Our target is a phage tail assembly protein. The site we care about is a mostly helical surface, together with the loop that trails from it at the C-terminal end of this sequence.

Here is the target: MQTITLNNPITVDGISVSELSMREPTVGDMLAIECVEGEARKEVALAANLTSMPREVIEKLLIKDYVKIQKVLRDFLLPSEQRT

The binder is an antibody Fv, and it starts out like this: VH: EVQLLESGGGLVQPGGSLRLSCAASGFTSSNGGMSWVRQAPGKGLEWVSSIIGSFDFTYYADSVKGRFTISRDNSKNTLYLQMNSLRAEDTAVYYCARLMKDPDEKNKYAIVWGQGTTVTVSS VL: QAVLTQPASLSASPGASASLTCTLRSGFDIDDFDVYWYQQKPGSPPQYLLRYNSDSDKQQGSGVPSRFSGSKDASANAGILLISGLQSEDEADYYCMIMQFWVFVFGGGTKLTVL

Predicted complex (target, then binder):
Amino acid sequence: MQTITLNNPITVDGISVSELSMREPTVGDMLAIECVEGEARKEVALAANLTSMPREVIEKLLIKDYVKIQKVLRDFLLPSEQRT
Amino acid sequence: EVQLLESGGGLVQPGGSLRLSCAASGFTSSNGGMSWVRQAPGKGLEWVSSIIGSFDFTYYADSVKGRFTISRDNSKNTLYLQMNSLRAEDTAVYYCARLMKDPDEKNKYAIVWGQGTTVTVSS
Amino acid sequence: QAVLTQPASLSASPGASASLTCTLRSGFDIDDFDVYWYQQKPGSPPQYLLRYNSDSDKQQGSGVPSRFSGSKDASANAGILLISGLQSEDEADYYCMIMQFWVFVFGGGTKLTVL
């Protein structure tokens, strides 16, 4: 679980949201987005599922706040590697 | 040590095709991030395509979308770039790159580069 | 889309310092990105110099002299490569890069001349 602090809070059902919590994806999460067409749409769908937010909420984020989500996603999606 | 070796470059006419290969060694994960980056003569570096994760998600620069296909064969630890409908502006040195995540430290990344293979598209 | 802008050229004397800037387009904050720096000499692939995010989160490339260092100027929205004690072999092209998800965003490069 990683916390993402938004510089530009969004409003969800009348409540200001300044933080998102993102969990690590499971195989099921990756399969759930497989049918989504378009790489950008897959990212948003995955981010929405991992933060337990509707996709439309993620779509309201300013791009500079979405970059913070992308950084967490990249960290989750890359396997650790050992150099030989 | 991590090593990347590109091959498959050459001279080709506009509209032609080439397939580039990148043989990789020196790491324990086959599901990491791999990329192609090119450099036209006298120009800067340009990202071309990436492939990532166990589901092989692919990403392309707009300039190559629909013409180039990135793929990999994890059993051979080899990355490919299939280049179709080649144009003069595709002339470049093509580098293979791998994003290396530190196993002991989060959010620490290095990028390992190959030596490049030259593609010349000339009529 | 993130865009990095570098000056096309810079000149400095042997033994002096050179400060190479890498400015990120407005709409993105440089503080959200690790800034990678590469050196490229004619006929060779780019060579990794260093990564800088903060003073507590940075990495020097293997074998890269400590006279190469990175920093950020948040007010200018820029990454900075500082080269102190310039030597003739430092004459090269220098590229900055950030990663926007899986996309490598490169600056246009700065040609450093040591006169």

Every structure here is computed, and every verdict on binding comes from a prediction about the interface, with nothing measured. Numbering runs sequentially along each chain. Binder residues carry VH or VL, and residues without that tag belong to the target. We compare each candidate with the best design so far.

We begin with two swaps in VH, G to R at position 26 and N to I at position 31, which together are expected to weaken the complex greatly. In the starting design, VH G26 in CDR-H1 hydrogen bonds through its backbone to T84, while VH N31 only grazes P79. The variant cannot be placed reliably on the target, so we have no new contacts to inspect and cannot say which swap is responsible. We keep neither.

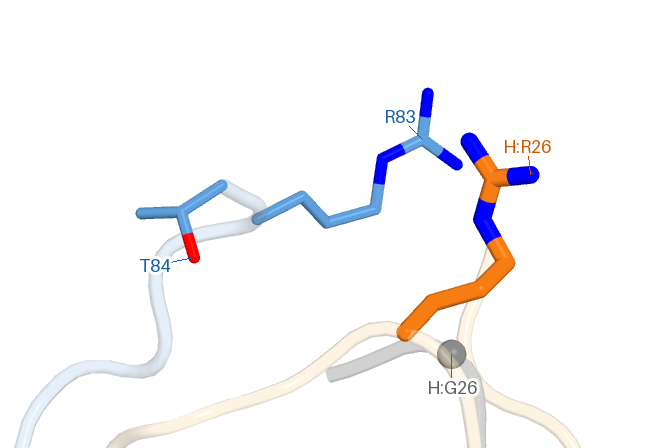
G to R at VH position 26 is shown with R83 and T84, with the old side chain in gray, the new one in orange and target residues in blue. Each close-up shows one of several predicted models, with close polar atoms joined by dashes; the text follows the consensus of the predictions, so the two can differ.

Now take Y to S at VH position 109 with G to W at VL position 27: predicted affinity stays about level. VH Y109 in CDR-H3 rests against L78, which the small serine hardly reaches. In CDR-L1, the glycine skims K64, and the tryptophan does little more against I63 and K64. Elsewhere, VH K101 loses its salt bridge to D75 and VL D34 gains one to R74, so gains and losses may cancel. The starting design stays.

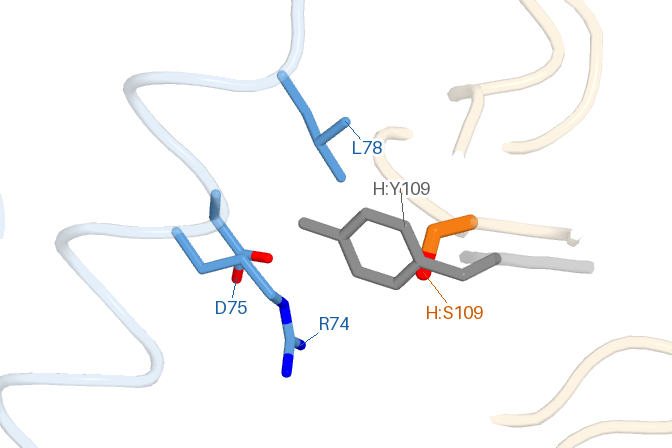
Y to S at VH position 109 is shown with R74, D75 and L78.

After F to L at VH position 57, the binder likely binds as before. This CDR-H2 residue lies against M30 either way, which suggests that a smaller hydrophobic side chain is enough for that contact. The swap is not kept.

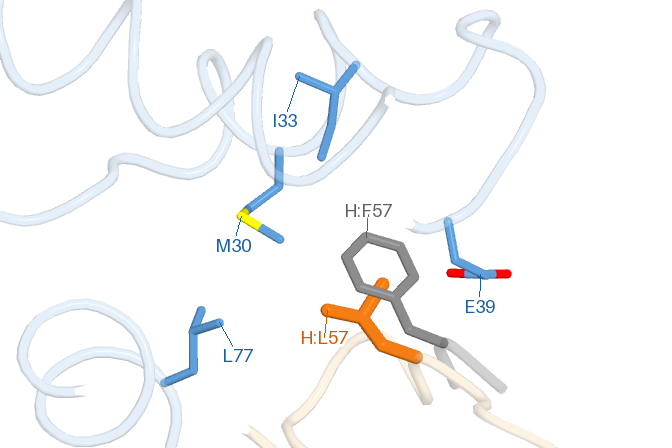
F to L at VH position 57 is shown with M30, I33, E39 and L77.

At the same spot, F to W at VH position 57 is expected to strengthen the complex. Tryptophan keeps the contact with M30 and extends to I33. Its double ring plausibly covers hydrophobic surface that neither phenylalanine nor leucine spans. This becomes the best design so far.

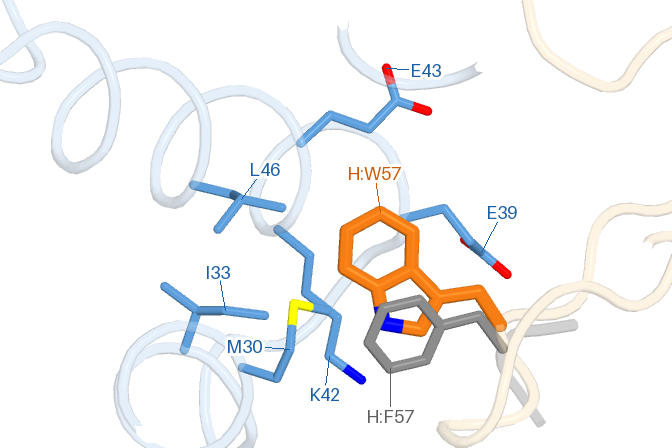
F to W at VH position 57 is shown with M30, I33, E39, K42, E43 and L46.

The candidate with G to E at VH position 26 gives a predicted loss of affinity. In the best design so far, the glycine just brushes Q82 and R83, and glutamate finds no lasting partner. Its neighbours also let go: VH V2 of R83, and VH S29 of P79 and E81. Perhaps a side chain here disturbs the way CDR-H1 lies along the target's tail. Glycine stays.

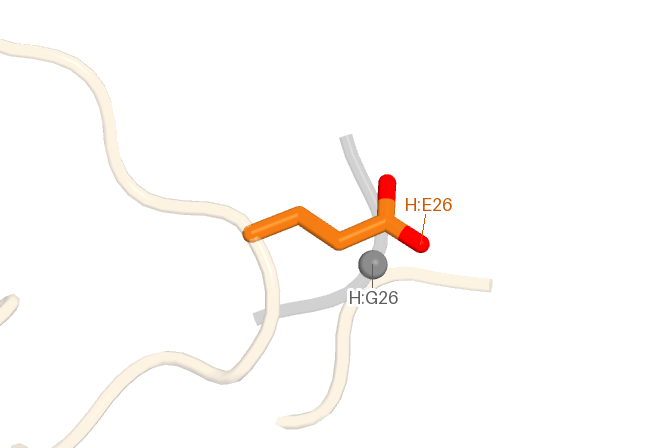
G to E at VH position 26 is shown with the old binder laid onto the new pose, and no target residue is near enough to draw.

After L to K at VH position 99, the binder likely binds far more loosely. The leucine, in CDR-H3, sits against L78, and with lysine there is no trustworthy arrangement of the complex. A reasonable inference is that the swap both removes a hydrophobic contact and puts a charge where water cannot easily reach it. We keep leucine.

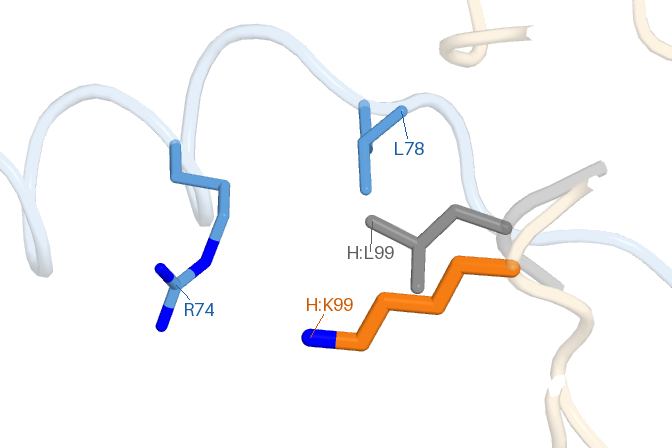
L to K at VH position 99 is shown with R74 and L78, with the variant laid onto the earlier design's pose.

Over in CDR-L3, F to L at VL position 101 is expected to weaken the complex. Phenylalanine nestles among E43, Q70, L73 and R74, and leucine holds on to all of these except L73. It may be too short to fill that space, although VL D32 also loses a salt bridge to K68, which could contribute. Phenylalanine stays.

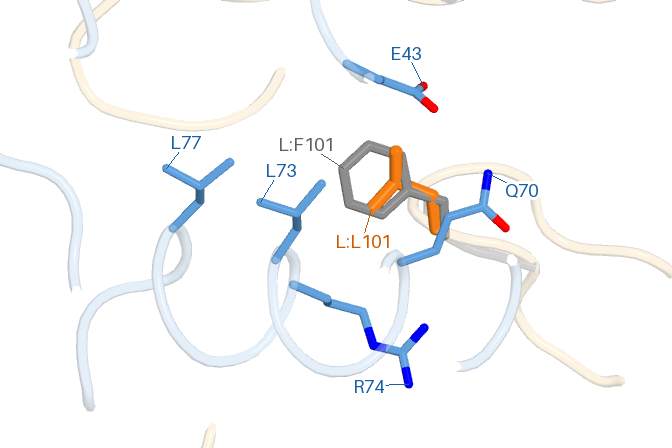
F to L at VL position 101 is shown with E43, Q70, L73, R74 and L77.

With N to F at VH position 107, we get a predicted gain in affinity. The asparagine, in CDR-H3, touches D75 and hydrogen bonds to it through the backbone. Phenylalanine preserves both interactions and also lies across Q2, K71 and V72. The ring probably benefits from covering the valine and the hydrocarbon stretch of the lysine. We carry it forward alongside VH W57.

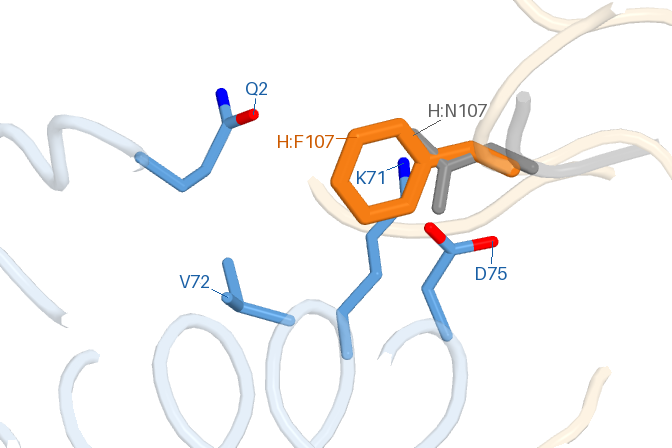
N to F at VH position 107 is shown with Q2, K71, V72 and D75.

After W to Y at VL position 102, the binder likely binds about as tightly as it did. Tryptophan here in CDR-L3 contacts R74, L77 and L78, and tyrosine gives up L77. Meanwhile VH W57 reaches L46 and VL D29 forms a salt bridge with K64, which may make up the difference. The best design so far is unchanged.

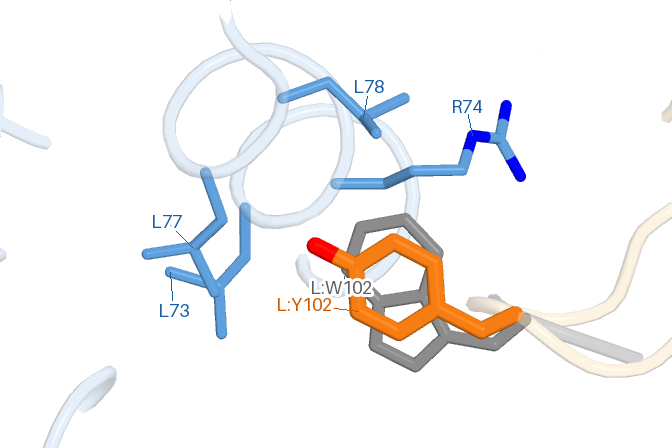
W to Y at VL position 102 is shown with L73, R74, L77 and L78.

Two swaps in VL, M to L at position 99 and W to I at position 102, are together expected to strengthen the complex. VL M99 lies against R74 and makes a backbone hydrogen bond to it, whereas leucine scarcely meets it. The isoleucine retains R74 but loses the tryptophan's contacts with L77 and L78. VH F107 also loses its backbone hydrogen bond to D75.

Those losses do not explain the result, so look at CDR-H2, where VH I52 now reaches L77 and VH W57 reaches L46 and L77. A slimmer CDR-L3 may let VH settle closer, but we cannot credit either swap alone. Both go into the best design so far.

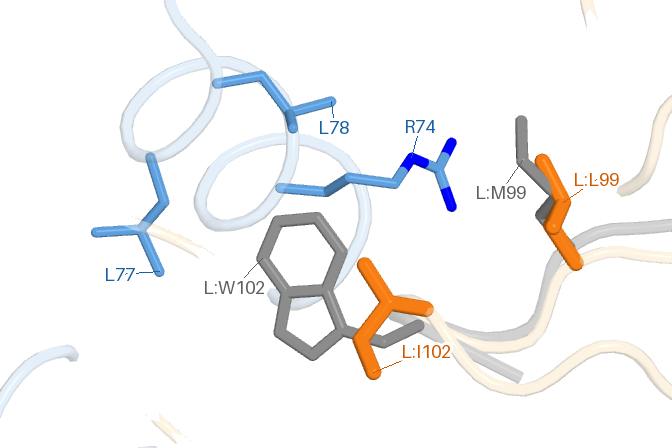
W to I at VL position 102 and M to L at VL position 99 are shown with R74, L77 and L78.

For G to Y at VL position 27, predicted affinity is about the same. Glycine skims K64, and tyrosine only skims I63 and K64, much as tryptophan did. This position seems too near the rim for a ring to find much to cover, and we leave it alone.

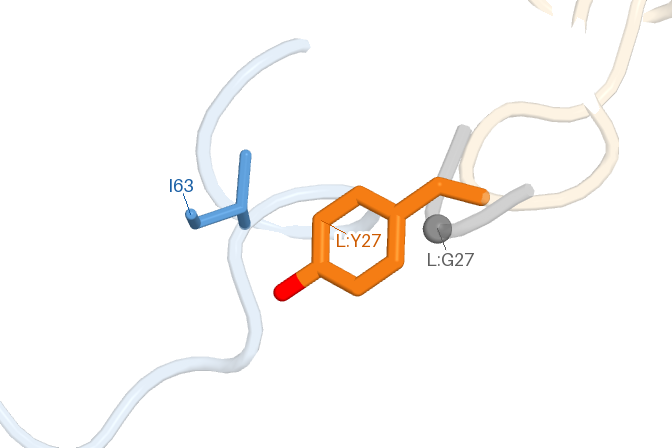
G to Y at VL position 27 is shown with I63.

After Y to W at VH position 109 and F to V at VL position 101, the binder likely binds much more loosely. By now VH Y109 contacts R74 and L78 and hydrogen bonds to D75. VL F101 contacts E43, Q70, L73, R74 and L77, with a backbone hydrogen bond to R74. The variant yields no dependable pose. Valine may underfill the space, as leucine seemed to, and tryptophan lacks the tyrosine's hydroxyl, but we cannot separate their effects. Neither is kept.

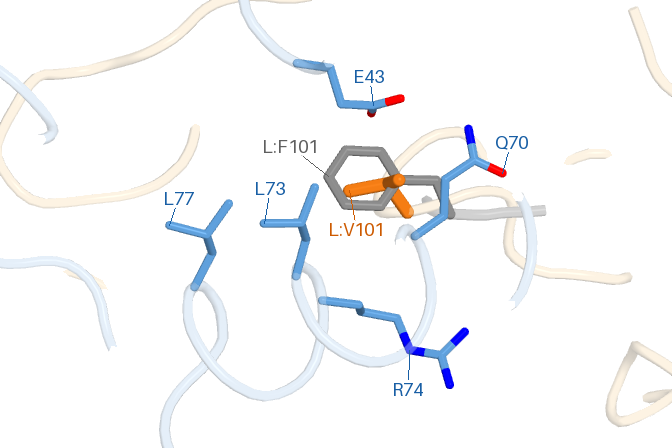
F to V at VL position 101 is shown with E43, Q70, L73, R74 and L77.

Going larger, F to W at VL position 101 is expected to weaken the complex. Tryptophan keeps the phenylalanine's contacts and adds a hydrogen bond to E43, so the local picture does not account for this. However, VH I52 loses L77, and VH W57 loses L46 and L77, the very contacts that appeared when CDR-L3 slimmed down. The extra bulk may be holding CDR-H2 away. We stay with phenylalanine.

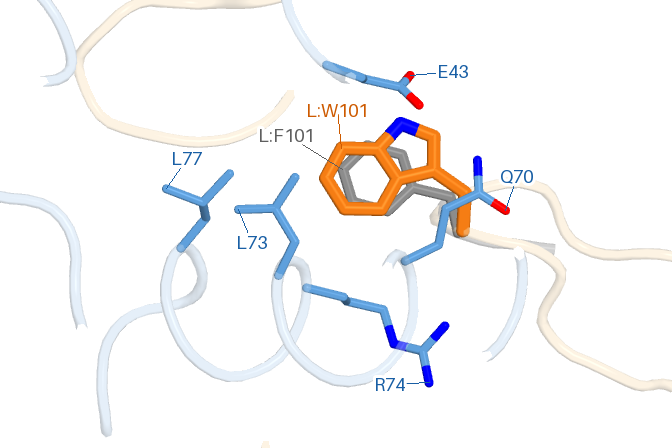
F to W at VL position 101 is shown with E43, Q70, L73, R74 and L77.

The candidate with G to E at VL position 27 comes out level in predicted affinity. You might expect glutamate to pair with K64, but like glycine it makes only glancing contact. An opposite charge nearby does not guarantee a salt bridge. The swap is set aside.

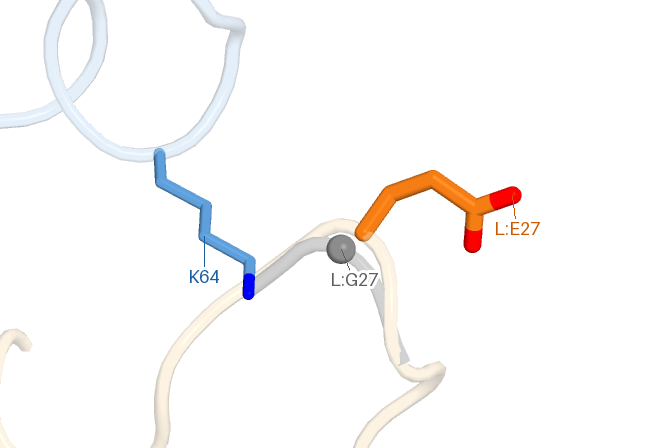
G to E at VL position 27 is shown with K64.

After I to Q at VH position 52, the binder likely holds the target more loosely. Isoleucine, in CDR-H2, presses against L77 and L78. Glutamine stays on L77 and hydrogen bonds to its backbone, but loses L78, while VH F55 comes off L31 and VH Y59 stops packing against E43. Hydrogen bonds appear elsewhere too, yet they apparently fail to repay the lost packing. Isoleucine stays.

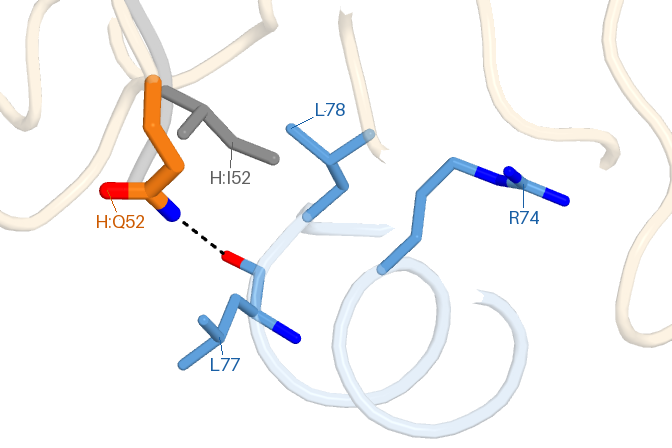
I to Q at VH position 52 is shown with R74, L77 and L78.

In CDR-H1, N to S at VH position 31 is expected to leave the complex about as stable as before. Asparagine rests on P79, while serine only brushes L77 and P79, so that contact probably contributes little. We keep asparagine.

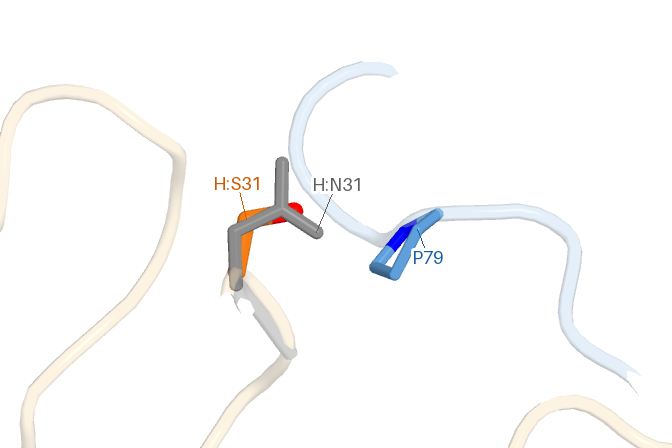
N to S at VH position 31 is shown with L77 and P79.

With D to N at VL position 32, predicted affinity holds steady. The aspartate, in CDR-L1, makes a salt bridge with K68 and a backbone hydrogen bond to K71. Asparagine instead hydrogen bonds to the backbone of K64 and lies against V67 and K68. It looks like an even trade, and the swap is not carried forward.

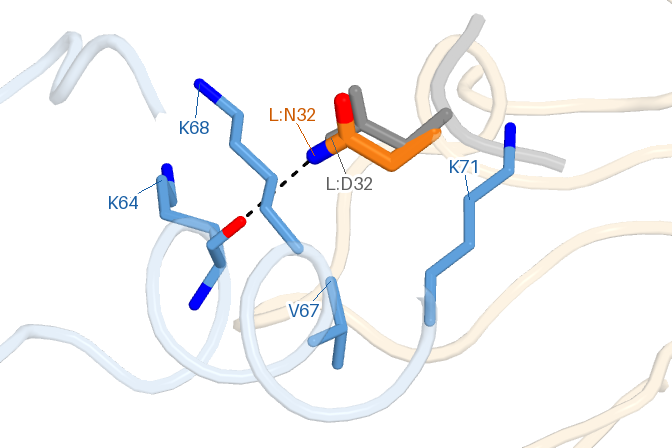
D to N at VL position 32 is shown with K64, V67, K68 and K71.

The best design overall therefore carries F to W at position 57 and N to F at position 107 in VH, with M to L at position 99 and W to I at position 102 in VL. It is predicted to bind far better than the start, and its interface is modelled with confidence.

Here is its sequence: VH: EVQLLESGGGLVQPGGSLRLSCAASGFTSSNGGMSWVRQAPGKGLEWVSSIIGSFDWTYYADSVKGRFTISRDNSKNTLYLQMNSLRAEDTAVYYCARLMKDPDEKFKYAIVWGQGTTVTVSS VL: QAVLTQPASLSASPGASASLTCTLRSGFDIDDFDVYWYQQKPGSPPQYLLRYNSDSDKQQGSGVPSRFSGSKDASANAGILLISGLQSEDEADYYCMILQFIVFVFGGGTKLTVL

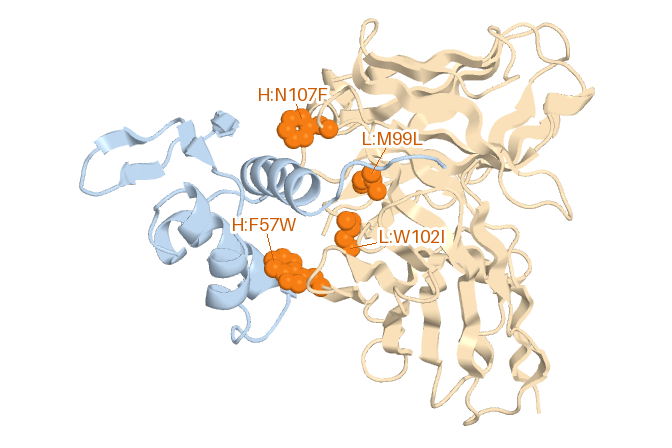
The whole final complex is shown with the target in pale blue, the binder in pale orange and the side chains that differ from the start as orange spheres.

So what does this target want from a binder? The predictions favor hydrophobic side chains around L77 and L78, supplied by VH I52 and VH L99. They favor large aromatics to either side: tryptophan at VH 57, reaching from M30 to L46 and L77, and phenylalanine at VH 107, over K71 and V72. In CDR-L3 they favor phenylalanine at VL 101, flanked by leucine at VL 99 and isoleucine at VL 102 as a pair.

Polar contacts surround this core in the model. VH R98 pairs with E81, VH K101 pairs with D75, and the CDR-H1 backbone hydrogen bonds to Q82 and T84, although those two charged binder residues are never swapped here. Little is predicted to come from the changes tried at VL 27, VL 32 or, on its own, VH 31.

The predictions argue against a charge at VH 99, a polar side chain at VH 52, replacing the glycine at VH 26, and going either smaller or larger than phenylalanine at VL 101. On this surface they favor close hydrophobic packing, and they do not reward an extra hydrogen bond that comes at its expense.